Substitutions in a nanobody against a bacterial TonB C-terminal domain

The target is a bacterial TonB C-terminal domain-containing protein, with this sequence: MLRHPDIQYFVLLKRVFKTTFDPIGALRAAFTNNQITRGSVETVLGVTLDAKGNLAELFVFKSSGISEYDQETLRTIRASAPFSTPPQKLLDAEGVIRMSWTFTVYL

The binder is a nanobody, numbered sequentially along its chain, and it started as: QVQLQESGGGLVQAGGSLRLSCAASGSTSGIRRMDWDRQAPGKQRELVATITSDGSTDYADSVKGRFTISRDNAKNTVYLQMNSLKPEDTAVYYCNAAVSLGPGIFRRYWGQGTQVTVSS

Here is the predicted structure of the unmutated complex.
Amino acid sequence: MLRHPDIQYFVLLKRVFKTTFDPIGALRAAFTNNQITRGSVETVLGVTLDAKGNLAELFVFKSSGISEYDQETLRTIRASAPFSTPPQKLLDAEGVIRMSWTFTVYL
Amino acid sequence: QVQLQESGGGLVQAGGSLRLSCAASGSTSGIRRMDWDRQAPGKQRELVATITSDGSTDYADSVKGRFTISRDNAKNTVYLQMNSLKPEDTAVYYCNAAVSLGPGIFRRYWGQGTQVTVSS
Repeated sequence: MLRHPDIQYFVLLKRVFKTTFDPIGALRAAFTNNQITRGSVETVLGVTLDAKGNLAELFVFKSSGISEYDQETLRTIRASAPFSTPPQKLLDAEGVIRMSWTFTVYL
Repeated sequence: QVQLQESGGGLVQAGGSLRLSCAASGSTSGIRRMDWDRQAPGKQRELVATITSDGSTDYADSVKGRFTISRDNAKNTVYLQMNSLKPEDTAVYYCNAAVSLGPGIFRRYWGQGTQVTVSS
């Protein structure tokens, strides 16, 4: 990952998500129900912001297999909106920034 | 860099069935998710069905139980089986792919759409 002024936008977003993300309840329920079969739990989300930092799209790229964990990752993104205005050079031809965000907890 | 071609649309009576196909070509190894969206005249585009590269599927509430998305990896083709069609399913149906371009960034590629018309 290159360290440039544009990378700082992603660092800001990561900080907001880290502050907002609270997976303990979902993980406790999954552990109780024998849903955890690996050393980590991971959800990958697609997140699209418009030129003003508003949430335009939100969807699951890869499910963790644990519905409550996936829902907490989605809640985290929604609760963090609206976001800081993206730098214009990060916007694509449609005027949006399309990101994938990975939420991983190691057990 | 990914090209998508829909087929299988047409005119069908209410209660009938259609099967849409979406063939992907080009740099298809980065495809992580394939969606069917639809857009009726004067309405916003809506997500209808999705299939991820790990095989997980999801559906809009309005089509659950009637539509099934599936995939043939050997042919790089995704299908939408539409049963029990209603006039409200009338729309242009678009296939689209979310393609990973590297860590943190994805792109969407869209087909040109295929018309589905359900008559009373």

All structures and effects on binding were predicted by computer, not measured.

The first candidate changed Ala98 to Met in the binder's CDR3, for a predicted loss. Neither it nor the starting design could be placed reliably on the target, so the cost of the longer side chain could not be traced to any contact. The starting design remained the template, the best design so far and the basis for each new candidate.

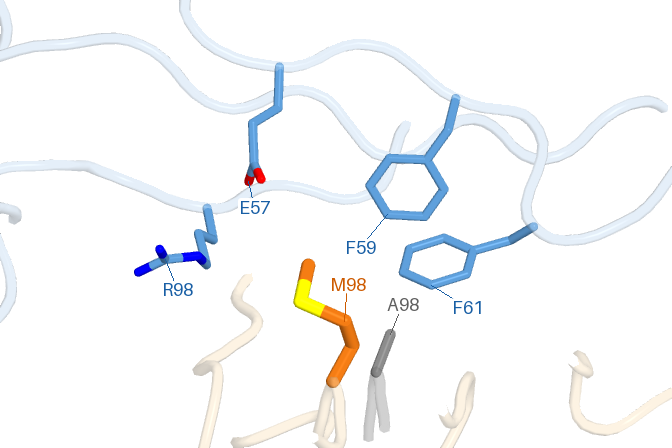
Ala98 to Met near target Glu57, Phe59, Phe61 and Arg98, with the old side chain gray, the new one orange and target residues blue. Only one of the repeated predictions is pictured each time, with dashes for its possible hydrogen bonds; the discussion ignores those that don't recur across predictions.

Arg108 to Trp, also in CDR3, was computed to be unfavorable. It traded a positive charge for a large aromatic ring, but the binding mode remained uncertain and offered no explanation.

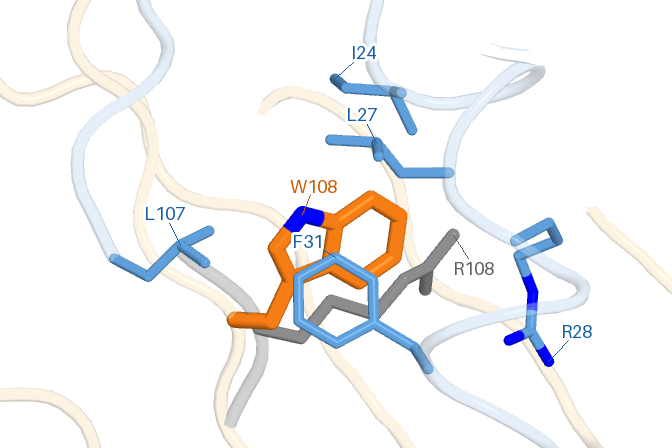
Arg108 to Trp near target Ile24, Leu27, Arg28 and Phe31, with the old binder laid onto the new pose.

Next door, Arg107 to Phe gave a predicted loss. This second exchange of arginine for an aromatic residue also left the nanobody without a dependable placement.

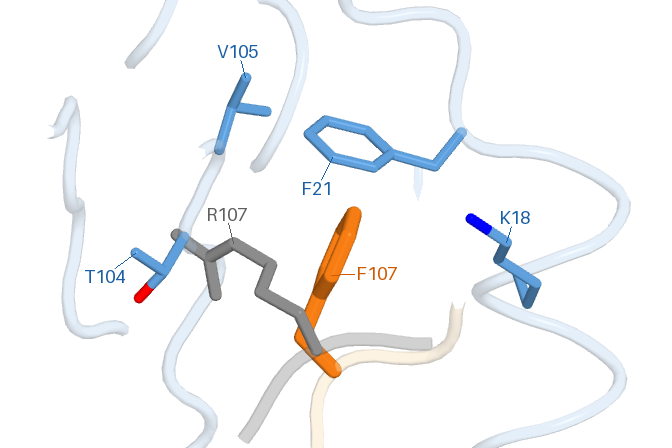
Arg107 to Phe near target Lys18, Phe21, Thr104 and Val105, with the old binder laid onto the new pose.

In CDR1, Arg33 to Trp was computed to be unfavorable, again with no trustworthy contacts to interpret. Tryptophan offers a broad surface for burial, but that helps only where the target has a matching site.

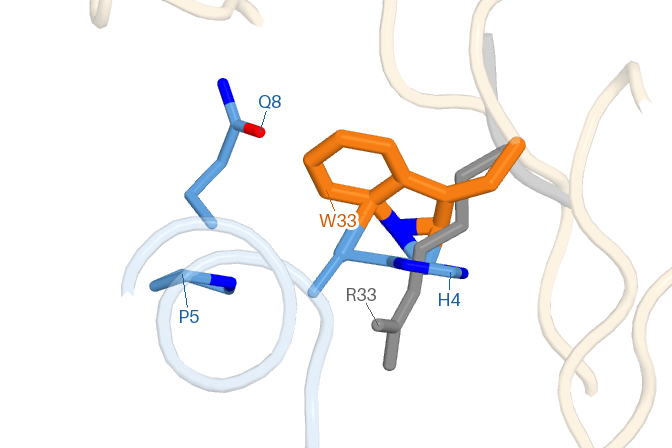
Arg33 to Trp near target His4, Pro5 and Gln8, with the old binder laid onto the new pose.

Changing Arg107 to His left the prediction essentially unchanged. The shorter, mostly neutral side chain did not settle the binding mode, and the template kept its arginine.

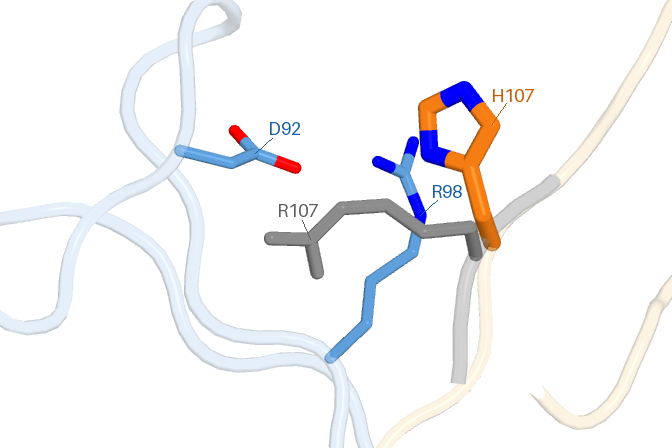
Arg107 to His near target Asp92 and Arg98.

One candidate altered all three loops, with Arg32 to His in CDR1, Thr52 to Val in CDR2 and Gly104 to Val in CDR3. The result was a predicted loss. The complex was still poorly defined, and no single substitution could be blamed.

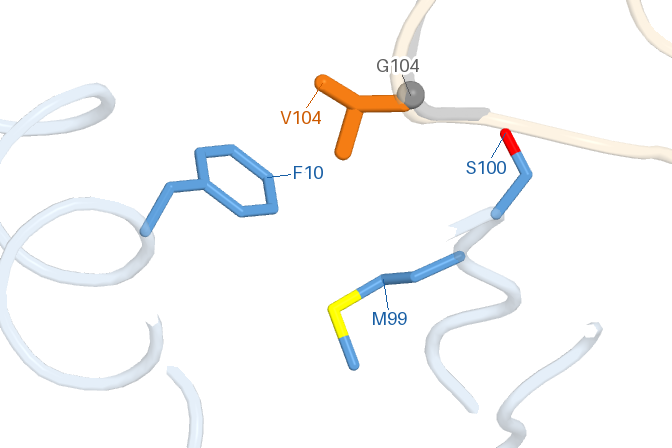
Gly104 to Val near target Phe10, Met99 and Ser100.

Arg33 to Lys, Asp54 to Leu in CDR2 and Phe106 to Tyr in CDR3 were together computed to be unfavorable. Two were conservative changes and one removed a negative charge, but no reliable structure emerged to tell their effects apart.

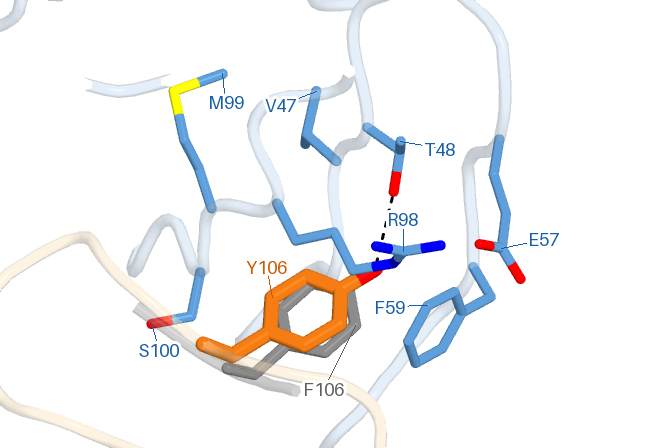
Phe106 to Tyr near target Glu57, Phe59, Arg98, Met99 and Ser100.

Phe106 to Trp brought a predicted gain, and with it a confidently modelled complex. Trp106 lay against Phe59 and Phe61 on one target strand, and against Arg98, Met99 and Ser100 on another. Its backbone formed a hydrogen bond with that of target Arg98, and it made a further hydrogen bond to the backbone of target Met99. Tryptophan is larger than phenylalanine and has a ring NH that can donate such a bond, so it probably anchored CDR3 through both shape and polarity. This candidate became the template.

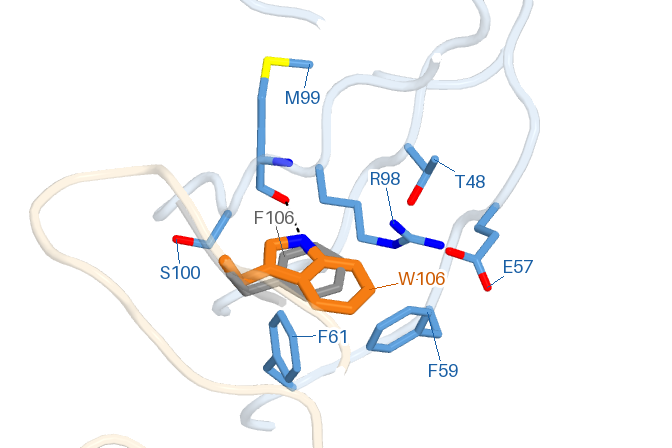
Phe106 to Trp among target Phe59, Phe61, Arg98, Met99 and Ser100.

Arg108 to Trp was tried again on the new template and produced a large predicted loss. Binder Arg108 had formed a salt bridge with target Glu57, despite lying close to the like charge of target Arg98. Tryptophan cannot make that ion pair, and the candidate no longer had a well-defined placement. The attraction to Glu57 apparently mattered more than any repulsion from the neighboring arginine.

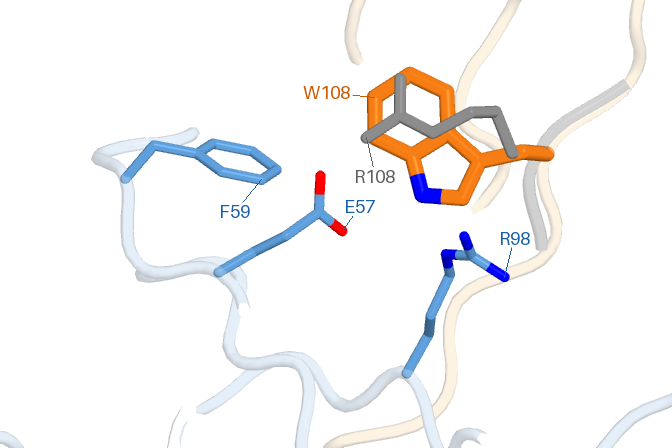
Arg108 to Trp near target Glu57, Phe59 and Arg98, with the variant laid onto the earlier design's pose.

Replacing Arg32 with Leu was computed to be favorable. Both side chains rested against target Phe61, so the contacts alone did not explain the difference. Leucine plausibly suited the aromatic ring better because it offered a compact nonpolar surface with no charge to keep solvated. Leu32 was carried forward.

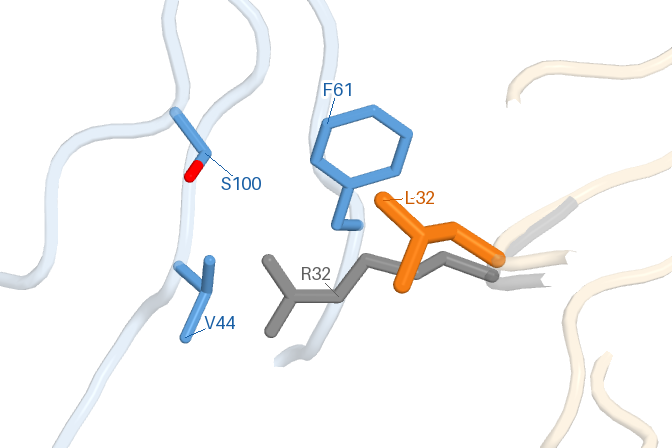
Arg32 to Leu near target Val44, Phe61 and Ser100.

The combination of Leu32 to Asn, Arg33 to Glu and Gly104 to Ala gave a large predicted loss. In the template, Leu32 touched target Phe61, Arg33 lay against Phe59 and Phe61, and the backbone of Gly104 was hydrogen bonded to that of target Ser100. After the changes, the binding mode became uncertain. Placing a polar amide and a short acidic side chain beside the phenylalanines may have spoiled that packing, although the three effects could not be separated.

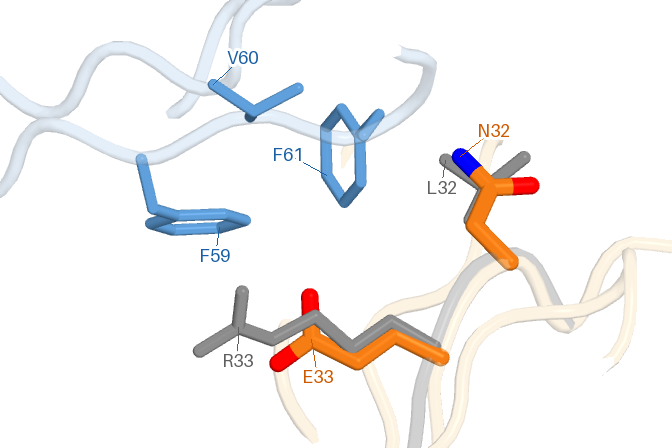
Arg33 to Glu and Leu32 to Asn near target Phe59, Val60 and Phe61, with the variant laid onto the earlier design's pose.

Gly104 to Ile, made alone, yielded a predicted gain. Ile104 kept the backbone pairing with target Ser100 and added another hydrogen bond to that residue. Its side chain reached target Met99 and the helix residue Phe10, while the neighboring binder Ile105 gained a contact with target Ile97. Isoleucine is hydrophobic and favors an extended backbone, so it likely covered surface that glycine had left bare while steadying the loop along the target strand. Valine and alanine had appeared here only alongside other changes, so those candidates said little about this position. Ile104 joined the template.

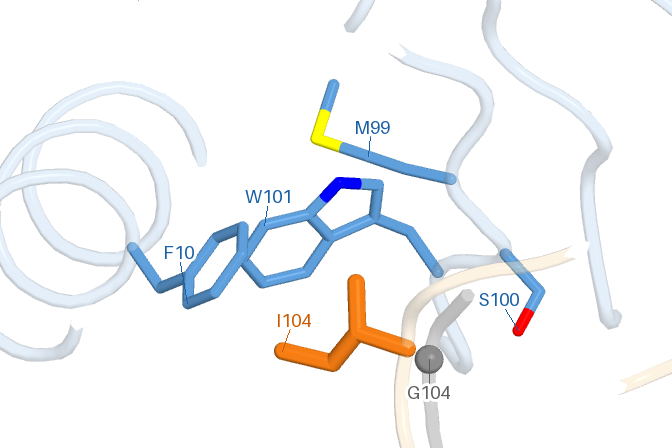
Gly104 to Ile near target Phe10, Met99, Ser100 and Trp101.

Asp54 to Glu in CDR2, together with Leu101 to Ile and Gly102 to Ser in CDR3, was computed to be favorable. Asp54 had only grazed target Lys62 and Ser63, whereas Glu54, one carbon longer, settled against Lys62. An acidic residue is a reasonable neighbor for lysine, though the modelled contact was packing rather than a salt bridge. Binder positions 101 and 102 made no consistent contact before or after, but they could have influenced the shape of the loop. The gain therefore belonged to the set, and all three were kept.

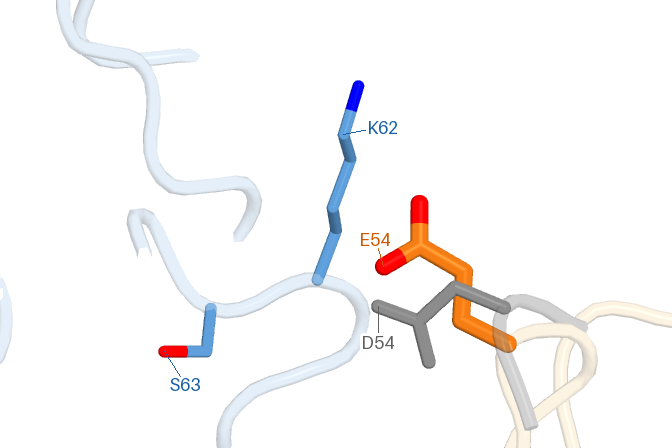
Asp54 to Glu near target Lys62 and Ser63.

A large predicted loss followed when Arg108 was changed to Gly. The arginine had paired with target Glu57 and leaned against target Arg98, whereas glycine lost the salt bridge and only brushed Arg98. Since both a bulky replacement and a minimal one had fared badly, the position seemed to need arginine's combination of reach and positive charge.

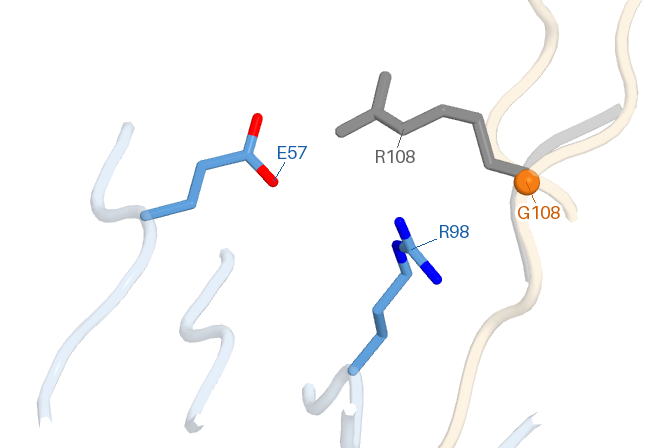
Arg108 to Gly near target Glu57 and Arg98.

Trp106 to Ile was computed to be unfavorable. Isoleucine still touched target Phe61, Arg98, Met99 and Ser100 and kept the backbone bond to Arg98, but it lost the contact with Phe59 and the hydrogen bond to Met99. A new contact between binder Ile104 and target Trp101 did not compensate. Hydrophobicity alone appeared insufficient at a site where tryptophan supplied both a wide ring and a hydrogen bond donor.

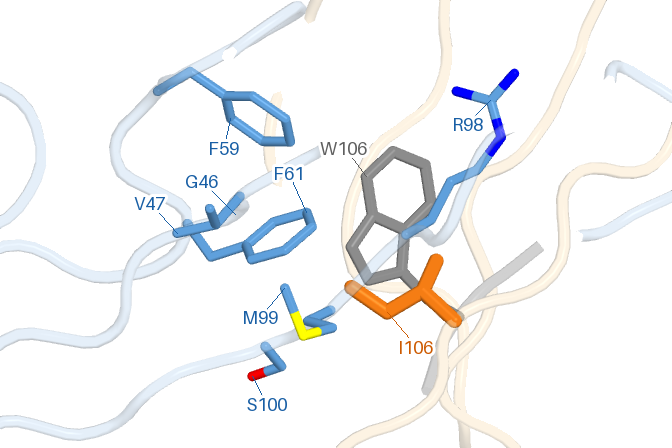
Trp106 to Ile among target Phe59, Phe61, Arg98, Met99 and Ser100.

Another candidate combined Thr52 to Asp, Trp106 to Tyr and Arg108 to Phe, for a large predicted loss. It could no longer be placed with confidence. Thr52 had made only glancing contact with target Val60 and Phe61, while the other two positions had provided the tryptophan anchor and the salt bridge to Glu57. Disturbing both was a likely cause, consistent with the single substitutions at those positions, but a contribution from Asp52 could not be excluded.

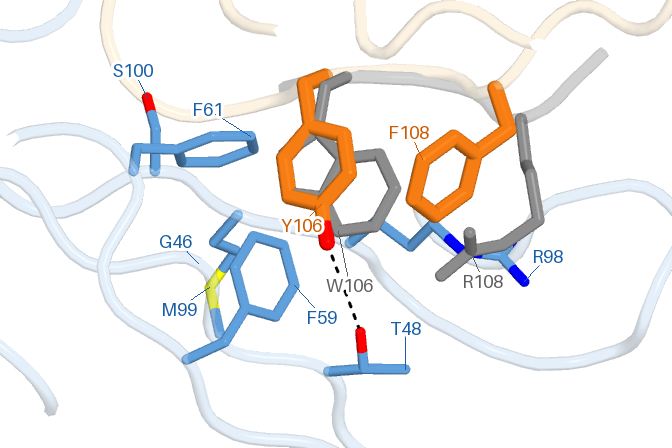
Trp106 to Tyr and Arg108 to Phe near target Phe59, Phe61, Arg98, Met99 and Ser100.

Ser102 to Trp gave a predicted loss. Serine had no lasting contact with the target, whereas tryptophan reached Met1 and Leu2 at its N-terminus, and binder Ile104 picked up target Trp101. These added contacts did not account for the outcome. Chain ends are often mobile and may offer little to a large side chain, or the ring may have strained the loop.

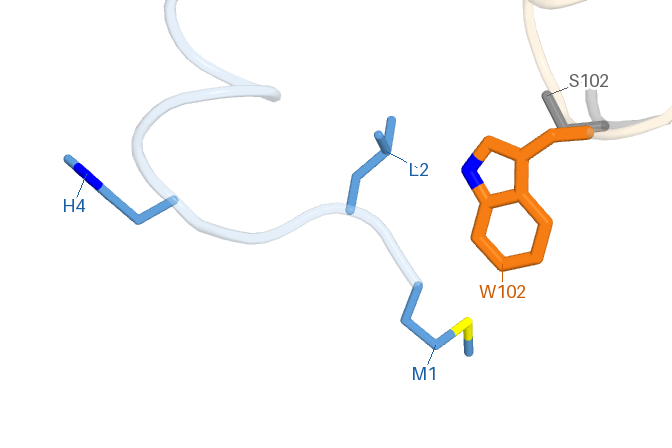
Ser102 to Trp near target Met1, Leu2 and His4.

Arg33 to Lys, made by itself, was computed to be about neutral. Lysine lay against target Phe59 and Phe61 just as arginine had, which suggested that either long, positively charged side chain could cover these rings. The template retained Arg33.

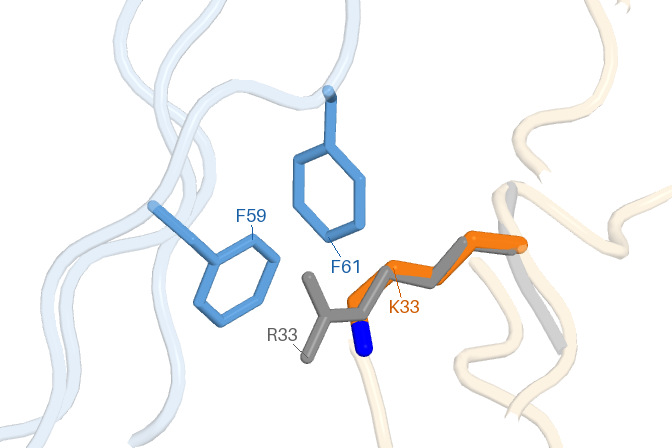
Arg33 to Lys beside target Phe59 and Phe61.

The best design carried Arg32 to Leu, Asp54 to Glu, Leu101 to Ile, Gly102 to Ser, Gly104 to Ile and Phe106 to Trp. It showed a large predicted gain over the starting design and had a confidently modelled interface. Its sequence was: QVQLQESGGGLVQAGGSLRLSCAASGSTSGILRMDWDRQAPGKQRELVATITSEGSTDYADSVKGRFTISRDNAKNTVYLQMNSLKPEDTAVYYCNAAVSISPIIWRRYWGQGTQVTVSS

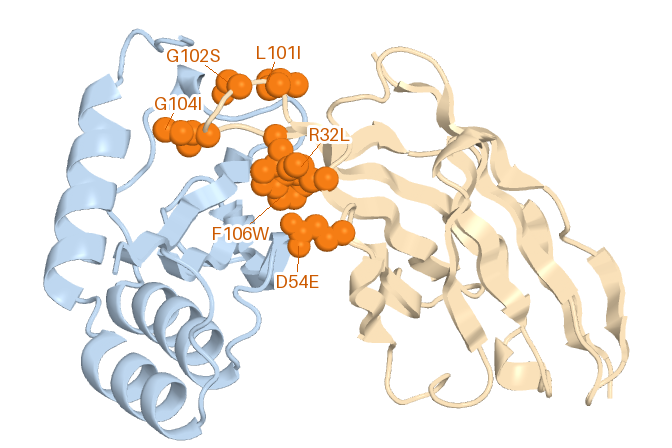
The whole final complex, with the target pale blue, the binder pale orange and the side chains that differ from the start as orange spheres.

For this target, the predictions favor a CDR3 that runs along the strand from Ile97 to Ser100, with backbone hydrogen bonds from binder positions 103, 104 and 106. Position 106 is best served by tryptophan, which spans target Phe59 and Phe61 and bonds to the backbone of Met99. Isoleucine at 104, beside the original Ile105, covers the nonpolar patch of target Phe10, Ile97 and Met99. Arginine at 108 supplies the salt bridge to target Glu57.

Around that core, the predictions favor leucine at 32 against target Phe61, which binder Ala98 also touches, and arginine or lysine at 33 over both phenylalanines. Glutamate at 54 fits beside target Lys62, though it was tested only as part of a set. The changes to avoid are shrinking Trp106, giving up Arg108 and adding a bulky ring at 102, and, less certainly, putting short polar or acidic side chains at 32 and 33.